Target: a bacterial GP-PDE domain-containing protein

Target sequence: MNTQLIAHRVNTVSELNQLPLEYGIEIDIRDSKKGLILSHDPFNEGELFQEFLCNYRHKTIILNIKSERIEYEVLKLLDDFKVTNYFFLDCSFPMIIELSNSGINNIAARISEYETVDSIRKIIERISWIWLDSFHSFHFNSEIIKEISQLKLKTCLVSPELQKREEEINLYIKKMNNLNFKVDAICTKSRNFQKWQNFLDC

Starting nanobody (VHH), numbered sequentially along the chain: QVQLVESGGGLVQPGGRLRLSCAASGFTFSLYEMQWYRQSPGTERELVAAIDPDGSDIDYGDSVKGRFTISRDNAKTTVYLEMNSLKPEDTATYYCSAIFILQLYWGRGTQVTVSS

This is the structural model for those sequences.
């Protein structure tokens, strides 16, 4: 299993063009009067998603949905550009049900200290990814890891600096090694790519 | 041609204040995440603070949270570190760093010494 590194918040063409093609990307999508734009925060200008997709040739694209009910407009552009290696992040529960009923299961659900395996049990067949998040500290133990592995879903680990805990990356690496905790992807800031790559190469 | 030049280091008593500056040139500053790292002899460099290109996403190391503030002025192509309530363990060489995806640049460093 080759764990994929995914660059967090690649919301501009300039950033995308500098990223080597062997990496995945995570982007934030919103509606606007001009169409779909890339922006993390509300009420800001952003680059058009359509123009961004002209330059996309990278690995997995994580589509963080920041505006409710834009998913079908996103799917239309993904189809136009023949993008198939993606998943939606932060869809509302009603949208997860609606998309999956129409045959789209490229969707992530979060597991965290607050969203447990039990919390997603009834929608397992409607999703394909787990967003492995920790709001406060590394909380994955052998029992949780075993439950997750039994779901047969792809996993993306959220690096702790994305939750303002930069110093915990080394602790994560130590704990993951001790637990033999394997994931399909790690989403992290580019300044930390080498640290994660060094871990993955061992 | 790329330059990151730190200034504002020096000797200060415990509880004191310092403001570090990093003047940048030779690249499009507004595209780069800026960071401050520090290193004491015999240790690895550690992140002190990081600030996204537009200033909207800021990270701090746990040991400096609440005491240090990173900011940037994109018009002046300068990043700052405001250091308050300084402790002897803050003694280190402080490095300015810039990253755009995988393009990484380092400054030469400035010494901060906190001693009575």
């Amino acid at each position: 299993m080759n764990t994929q590194l995914i660059a967090h918040r690649v919301n501009t063409v300039s950033e995308l063009n500098q990223l080597p093609l062997e990496y995945g990307i995570e982007i934030d999508i919103r509606d606007s009067k001009k169409g779909l734009i890339l922006s993390h925060d509300p009420f800001n200008e952003g680059e058009l998603f359509q123009e961004f997709l002209c330059n996309y040739r990278h690995k997995t694209i994580i589509l963080n949905i920041k505006s409710e009910r834009i998913e079908y407009e996103v799917l239309k552009l993904l189809d136009d550009f023949k993008v198939t290696n993606y998943f939606f992040l932060d869809c509302s529960f009603p949208m997860i049900i609606e998309l999956s009923n129409s045959g789209i299961n490229n969707i992530a659900a979060r597991i965290s200290e607050y969203e447990t395996v039990d919390s997603i049990r009834k929608i397992i067949e409607r999703i394909s990814w787990i967003w492995l998040d920790s709001f406060h500290s590394f909380h994955f133990n052998s029992e949780i890891i075993k439950e997750i592995s039994q779901l047969k879903l792809k996993t993306c680990l959220v690096s702790p600096e994305l939750q303002k805990r930069e110093e915990e990356i080394n602790l994560y690496i130590k704990k993951m090694n001790n637990l033999n905790f394997k994931v399909d992807a790690i989403c992290t800031k580019s300044r930390n790519f080498q640290k994660w790559q060094n871990f993955l190469d061992c | 041609q790329v330059q990151l030049v730190e200034s504002g280091g020096g000797l200060v008593q415990p509880g004191g204040r310092l403001r570090l500056s990093c003047a940048a040139s030779g690249f499009t500053f507004s595209l780069y995440e800026m960071q401050w790292y520090r290193q004491s002899p015999g240790t690895e460099r550690e992140l002190v603070a990081a600030i996204d290109p537009d200033g909207s996403d800021i990270d701090y190391g746990d040991s400096v949270k609440g005491r240090f503030t990173i900011s940037r002025d994109n018009a002046k192509t300068t990043v700052y570190l405001e250091m308050n309530s300084l402790k002897p363990e803050d003694t280190a060489t402080y490095y300015c760093s810039a990253i755009f995806i995988l393009q990484l640049y380092w400054g030469r460093g400035t010494q901060v010494t906190v001693s009575s």

All structures and outcomes here are computational predictions, and none has been confirmed by experiment.

## Variant 1: Ile99 and Phe100

Ile99→Phe and Phe100→Thr change neighboring CDR3 residues of the starting nanobody, which has no reliable pose from which to read contacts.

Predicted binding is much stronger, and this variant becomes the parent. Phe99 lies against target Ser190 and Arg191, while Thr100 grazes target Gln18. An aromatic ring can suit arginine's long side chain, and threonine may relieve crowding, but the contributions cannot be separated.

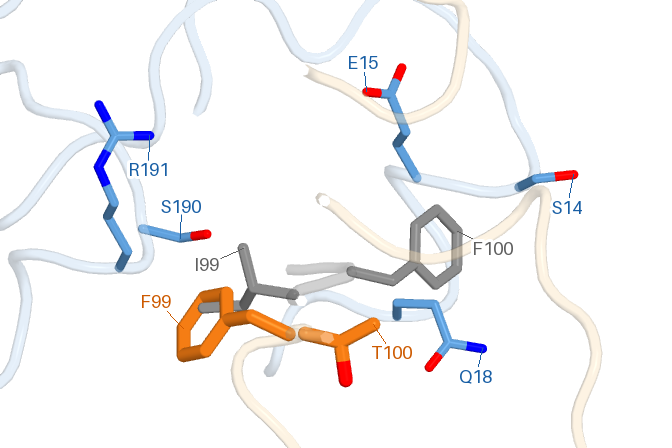
Ile99→Phe and Phe100→Thr near target Gln18, Ser190 and Arg191, with old side chains gray, new ones orange and target residues blue. Dashes in these pictures mark polar contacts in a single prediction; the description keeps to bonds found in a majority of the models.

## Variant 2: Pro53 and Asp59

Pro53→Ile and Asp59→Ser both fall in CDR2. In the parent, Pro53 rests on target Glu15, and Asp59 forms salt bridges with target Lys164 and Arg191 while sitting near the like-charged Glu166.

The pair makes predicted binding much weaker, leaving no dependable pose. Losing proline's rigidity, aspartate's charge or both could be responsible.

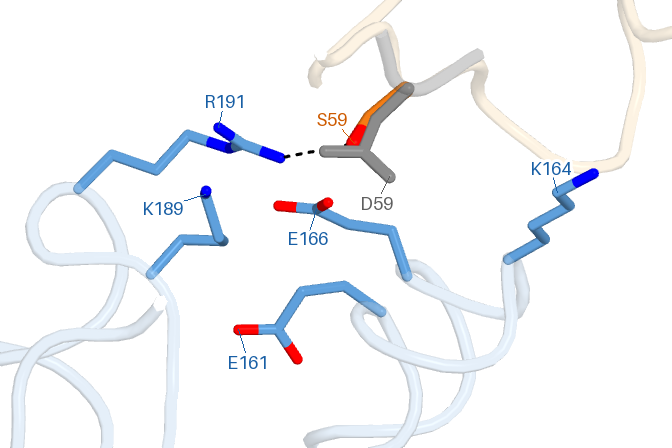
Asp59→Ser beside target Lys164, Glu166 and Arg191.

## Variant 3: Phe99 and Leu102

Phe99→Arg replaces the ring against target Ser190 and Arg191. Leu102→Ile reshapes the CDR3 side chain touching target Gln18 and Pro20.

Predicted binding is far weaker, and the nanobody cannot be placed with confidence. A positive charge facing target Arg191 is a plausible cause, though isoleucine's branching may also fit poorly.

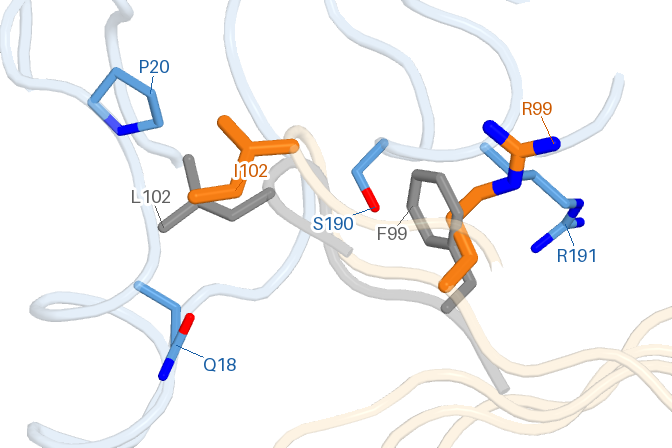
Phe99→Arg and Leu102→Ile near target Gln18, Pro20, Ser190 and Arg191.

## Variant 4: Asp52

Asp52→Tyr removes a CDR2 charge that pairs with target Lys189 but also lies close to target Glu15.

With this mutation, predicted binding is weaker. Tyr52 hydrogen-bonds to the backbone of target His8 and packs against Arg9 and Lys189. Meanwhile, binder Leu31, Pro53 and Ser56 lose their respective contacts with target Ser14, Glu15 and Arg9. The ring probably displaces its neighbors, and its new contacts apparently do not repay that and the lost salt bridge.

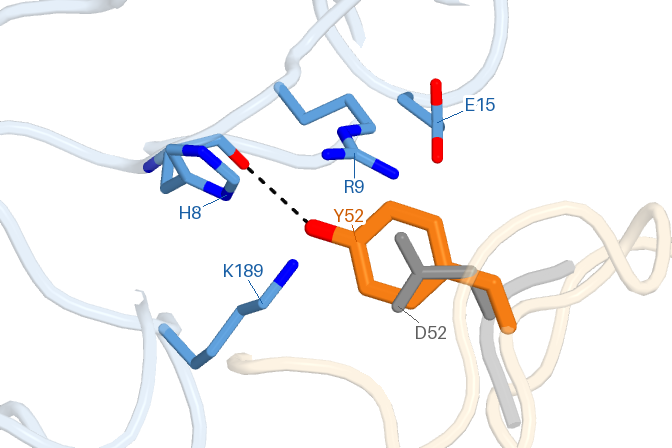
Asp52→Tyr among target His8, Arg9, Glu15 and Lys189.

## Variant 5: Ile101

Ile101→Val shortens the CDR3 side chain that meets a hydrophobic patch formed by target Leu19, Pro20 and Phe193.

Predicted binding is stronger, so Val101 is carried forward. It keeps target Pro20 and Phe193 but gives up Leu19, and binder Ala50 now reaches target Arg191. The smaller side chain may let the nanobody settle closer.

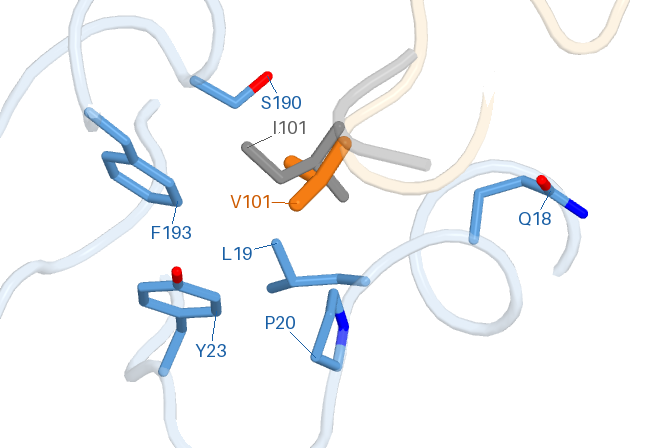
Ile101→Val beside target Leu19, Pro20, Tyr23 and Phe193.

## Variant 6: Leu104

Leu104→Val alters a CDR3 residue with no consistent target contact.

The variant shows stronger predicted binding and becomes the parent. Val104 makes no consistent contact either, so the interface does not explain the gain. An effect on loop shape is possible.

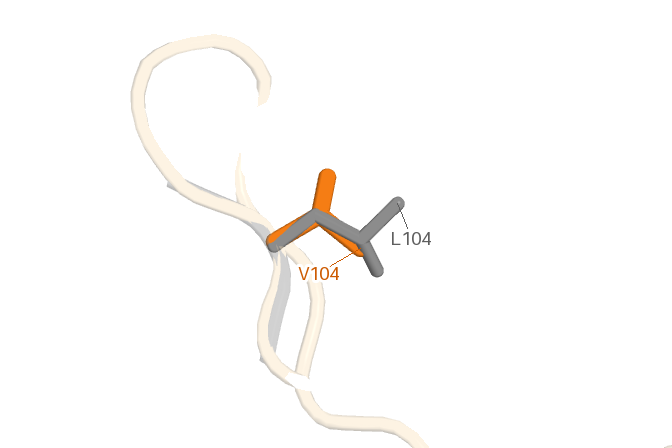
Leu104→Val, with no target residue near enough to be drawn.

## Variant 7: Leu102

Leu102→Met puts an unbranched, more flexible side chain where leucine touches target Gln18 and Pro20.

Here predicted binding is weaker. Met102 holds on to target Pro20 but loses Gln18, suggesting that leucine fills this spot better in the current parent.

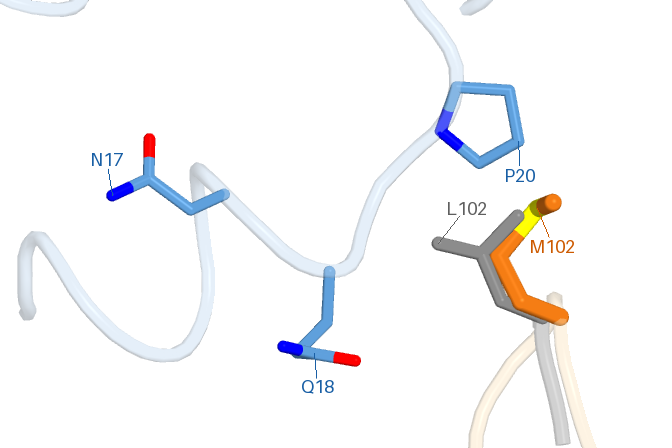
Leu102→Met near target Asn17, Gln18 and Pro20.

## Variant 8: Glu33 and Ser56

Glu33→Thr removes a CDR1 residue that packs and forms a salt bridge with target Arg191. Ser56→Asp adds a charge to CDR2, where serine only brushes target Arg9.

Together they give much weaker predicted binding and no reliable pose. The lost salt bridge is a likely cause, although Asp56 could also be repelled by target Asp41.

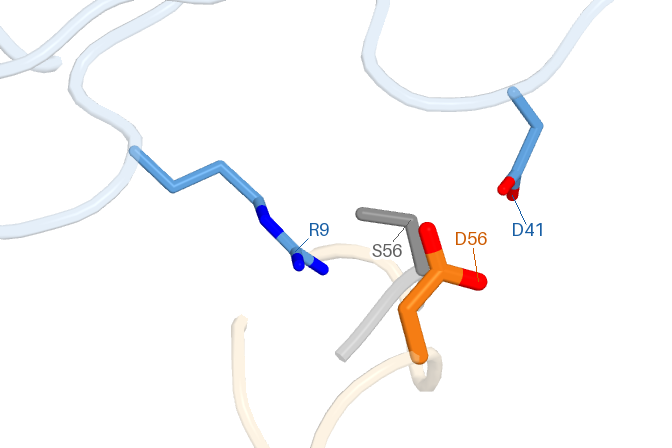
Ser56→Asp near target Arg9 and Asp41.

## Variant 9: Thr100 and Val101

Thr100→Phe and Val101→Ile restore the starting residues at these positions. In the parent, Thr100 contacts target Gln18, and Val101 contacts target Pro20 and Phe193.

Predicted binding becomes far weaker, and the pose turns uncertain. Earlier parents docked with Ile101, so suspicion falls mainly on Phe100, which may be too bulky beside target Gln18.

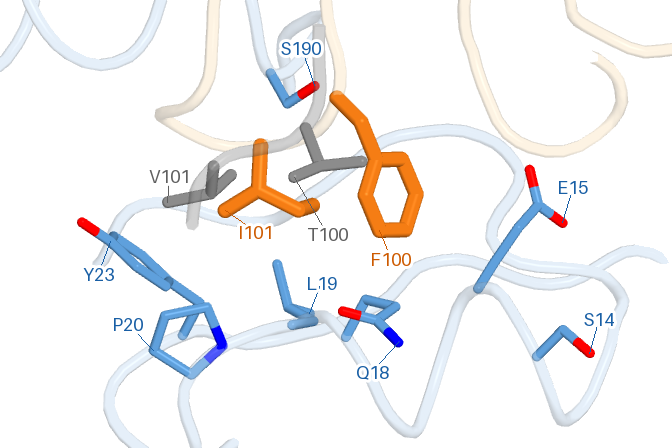
Thr100→Phe and Val101→Ile near target Glu15, Gln18, Pro20 and Tyr23.

## Variant 10: Leu31 and Asp59

Leu31→Gly removes a CDR1 side chain resting on target Ser14. Asp59→Tyr replaces the acid that bridges to target Lys164 and Arg191 close to Glu166.

The result is stronger predicted binding, and both mutations enter the parent. Gly31 skims target Ser14, Glu15 and Gln18, Tyr59 packs against target Glu166, and binder Ser56 gains a hydrogen bond to target Arg9. Binder Leu47, Ala50 and Asp62 lose contacts with target Glu166, Arg191 and the Glu167 backbone, respectively.

Less bulk at 31 or less repulsion at 59 could explain the gain. The Asp59 salt bridges are evidently dispensable here, so their loss need not explain variant 2.

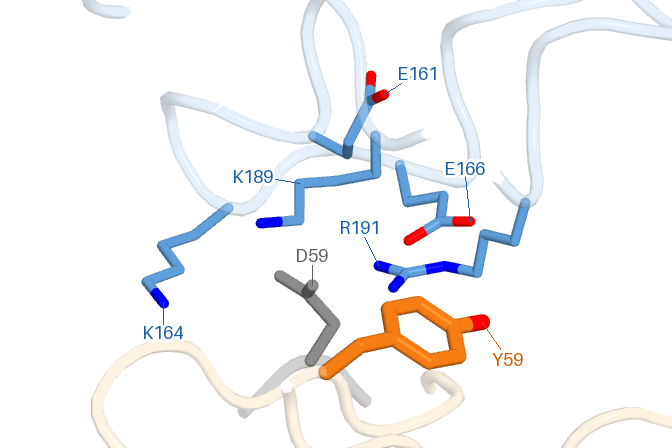
Asp59→Tyr beside target Lys164, Glu166 and Arg191.

## Variant 11: Thr28 and Leu102

Thr28→Ala trims a CDR1 residue that grazes target Ser14. Leu102→Met again replaces the leucine on target Gln18 and Pro20.

Predicted binding is essentially unchanged, and the parent stays. Ala28 lightly touches target Gln18, binder Ser30 gains a hydrogen bond to target Ser14, and Met102 now keeps both of leucine's partners. Methionine's cost may depend on its surroundings, or Ala28 may offset it.

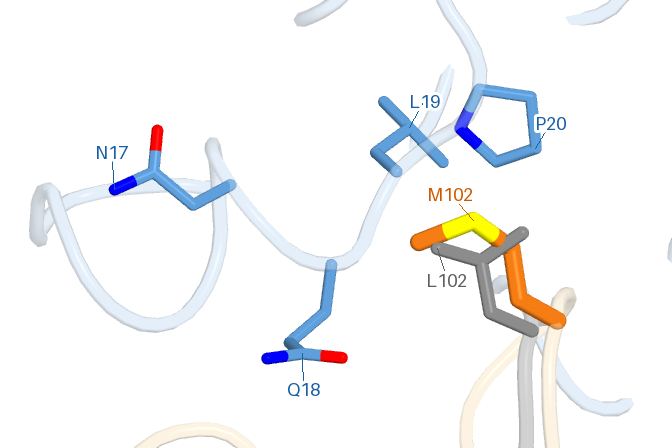
Leu102→Met beside target Gln18, Leu19 and Pro20.

## Variant 12: Ser56 and Phe99

Ser56→Gly removes the side chain of a residue that hydrogen-bonds to target Arg9. Phe99→Tyr adds a hydroxyl to the ring on target Ser190 and Arg191.

This combination yields weaker predicted binding. Tyr99 retains the packing and adds a hydrogen bond to the target Ser190 backbone, but Gly56 hardly reaches target Arg9. Binder Asp57 and Ile58 also lose their links to target Lys164. A loosened CDR2 seems the likelier cause, though neither mutation is tested alone.

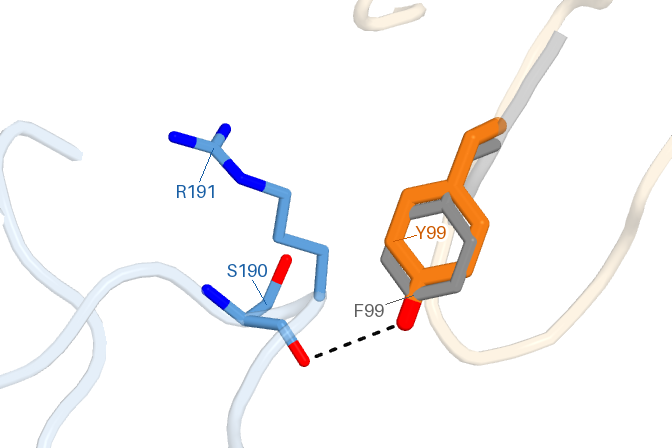
Phe99→Tyr against target Ser190 and Arg191.

## Variant 13: Pro53 and Leu102

Pro53→Lys and Leu102→Asp introduce charges where proline touches target Glu15 and leucine touches target Gln18 and Pro20.

Much weaker predicted binding follows, with no trustworthy pose. Lysine might pair with target Glu15, but it gives up proline's constraint on the loop. Aspartate is also a poor match for the nonpolar ring of target Pro20.

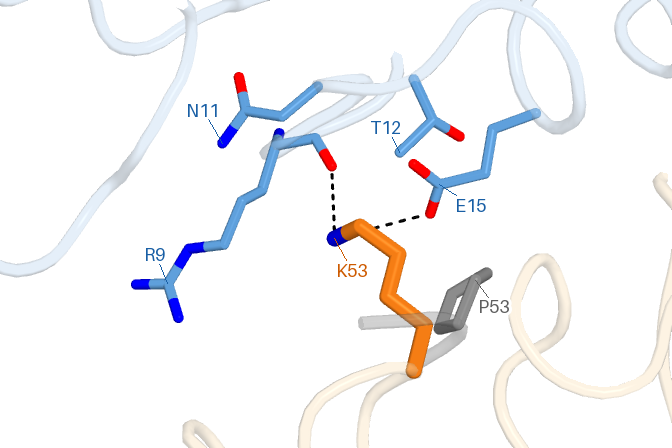
Pro53→Lys near target Arg9, Asn11, Thr12 and Glu15.

## Variant 14: Gly31 and Thr100

Gly31→Thr adds a side chain where glycine skims target Ser14, Glu15 and Gln18. Thr100→Gln lengthens the residue resting on target Gln18.

Predicted binding is much weaker. Thr31 packs against target Ser14, Gln100 still meets target Gln18, and binder Lys65 gains a hydrogen bond to the target Lys164 backbone. These contacts do not explain the drop, though added bulk against the target's Ser14–Gln18 helix might.

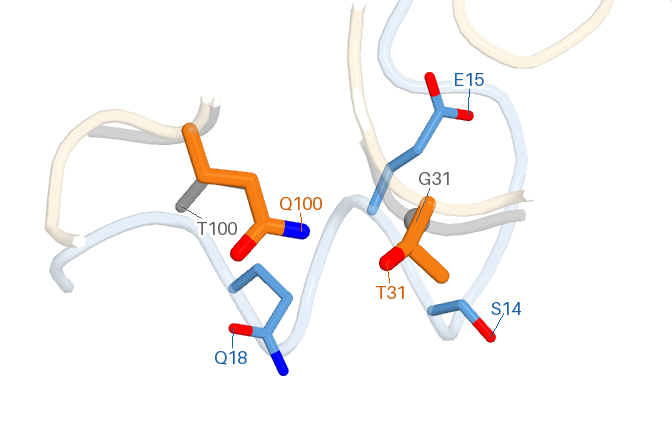
Gly31→Thr and Thr100→Gln beside target Ser14, Glu15 and Gln18.

## Variant 15: Ser56 and Tyr59

Ser56→Ile replaces a hydrogen-bonding partner of target Arg9. Tyr59→Glu puts an acid in place of the ring on target Glu166.

The variant has far weaker predicted binding. Ile56 only brushes target Arg9, Asp41 and Asn44. Glu59 packs against target Lys164 and Glu166 and hydrogen-bonds to the latter's backbone, but its charge lies near both Glu166 and Glu167. That repulsion and the lost Ser56 bonds probably outweigh new links from binder Asp57 to target Arg9 and from binder Lys65 to target Lys164.

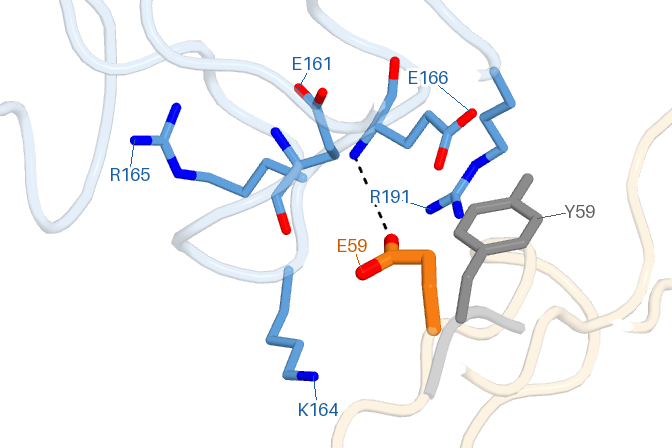
Tyr59→Glu near target Lys164, Glu166 and Arg191.

## Variant 16: Asp54 and Thr100

Asp54→Gly changes a CDR2 residue in light contact with target Asn11. Thr100→Val swaps a hydroxyl for a methyl group against target Gln18.

Predicted binding is much weaker, and no pose is convincing. Valine is about threonine's size, so bulk is an unlikely cause. The hydroxyl may matter, or glycine may make CDR2 too flexible.

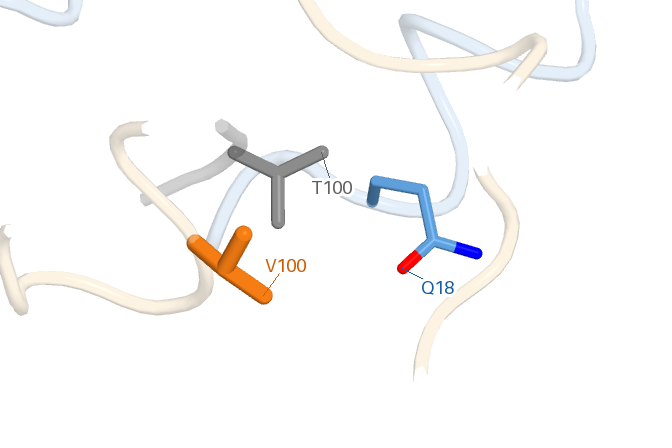
Thr100→Val beside target Gln18.

## What the target favors

The best design is variant 10, which carries Leu31→Gly, Asp59→Tyr, Ile99→Phe, Phe100→Thr, Ile101→Val and Leu104→Val. Its modelled interface is confident, and its predicted binding is much stronger than that of the starting nanobody.

Final sequence: QVQLVESGGGLVQPGGRLRLSCAASGFTFSGYEMQWYRQSPGTERELVAAIDPDGSDIYYGDSVKGRFTISRDNAKTTVYLEMNSLKPEDTATYYCSAFTVLQVYWGRGTQVTVSS

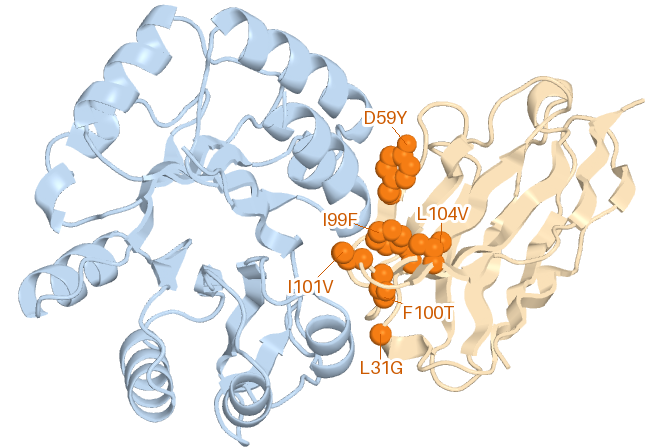
The final complex, with the target pale blue, the binder pale orange and side chains that differ from the start as orange spheres.

In CDR3, the predictions favor phenylalanine at 99 against target Ser190 and Arg191, and a small polar threonine at 100 against target Gln18. They favor compact hydrophobic residues next: Val101 on target Pro20, Tyr23 and Phe193, and Leu102 on target Gln18 and Pro20. Valine is also preferred at 104, away from the interface.

In CDR1 and CDR2, the favored design pairs acids with the target's basic residues: binder Glu33 with Arg191, and binder Asp57 with Lys164 and Lys189. Ser56 hydrogen-bonds to target Arg9, Pro53 rests on target Glu15, and an uncharged Tyr59 covers target Glu166. Binder Gly31 leaves room along the target helix, where binder Tyr32 meets Gln18.

The predictions disfavor a large ring at binder position 52 and, less certainly because these mutations come in pairs, bulk at 31 or 100, charge at 99 or 102, glutamate at 59, and replacement of Glu33, Pro53 or Ser56. A new hydrogen bond does not ensure stronger predicted binding when neighboring contacts are lost.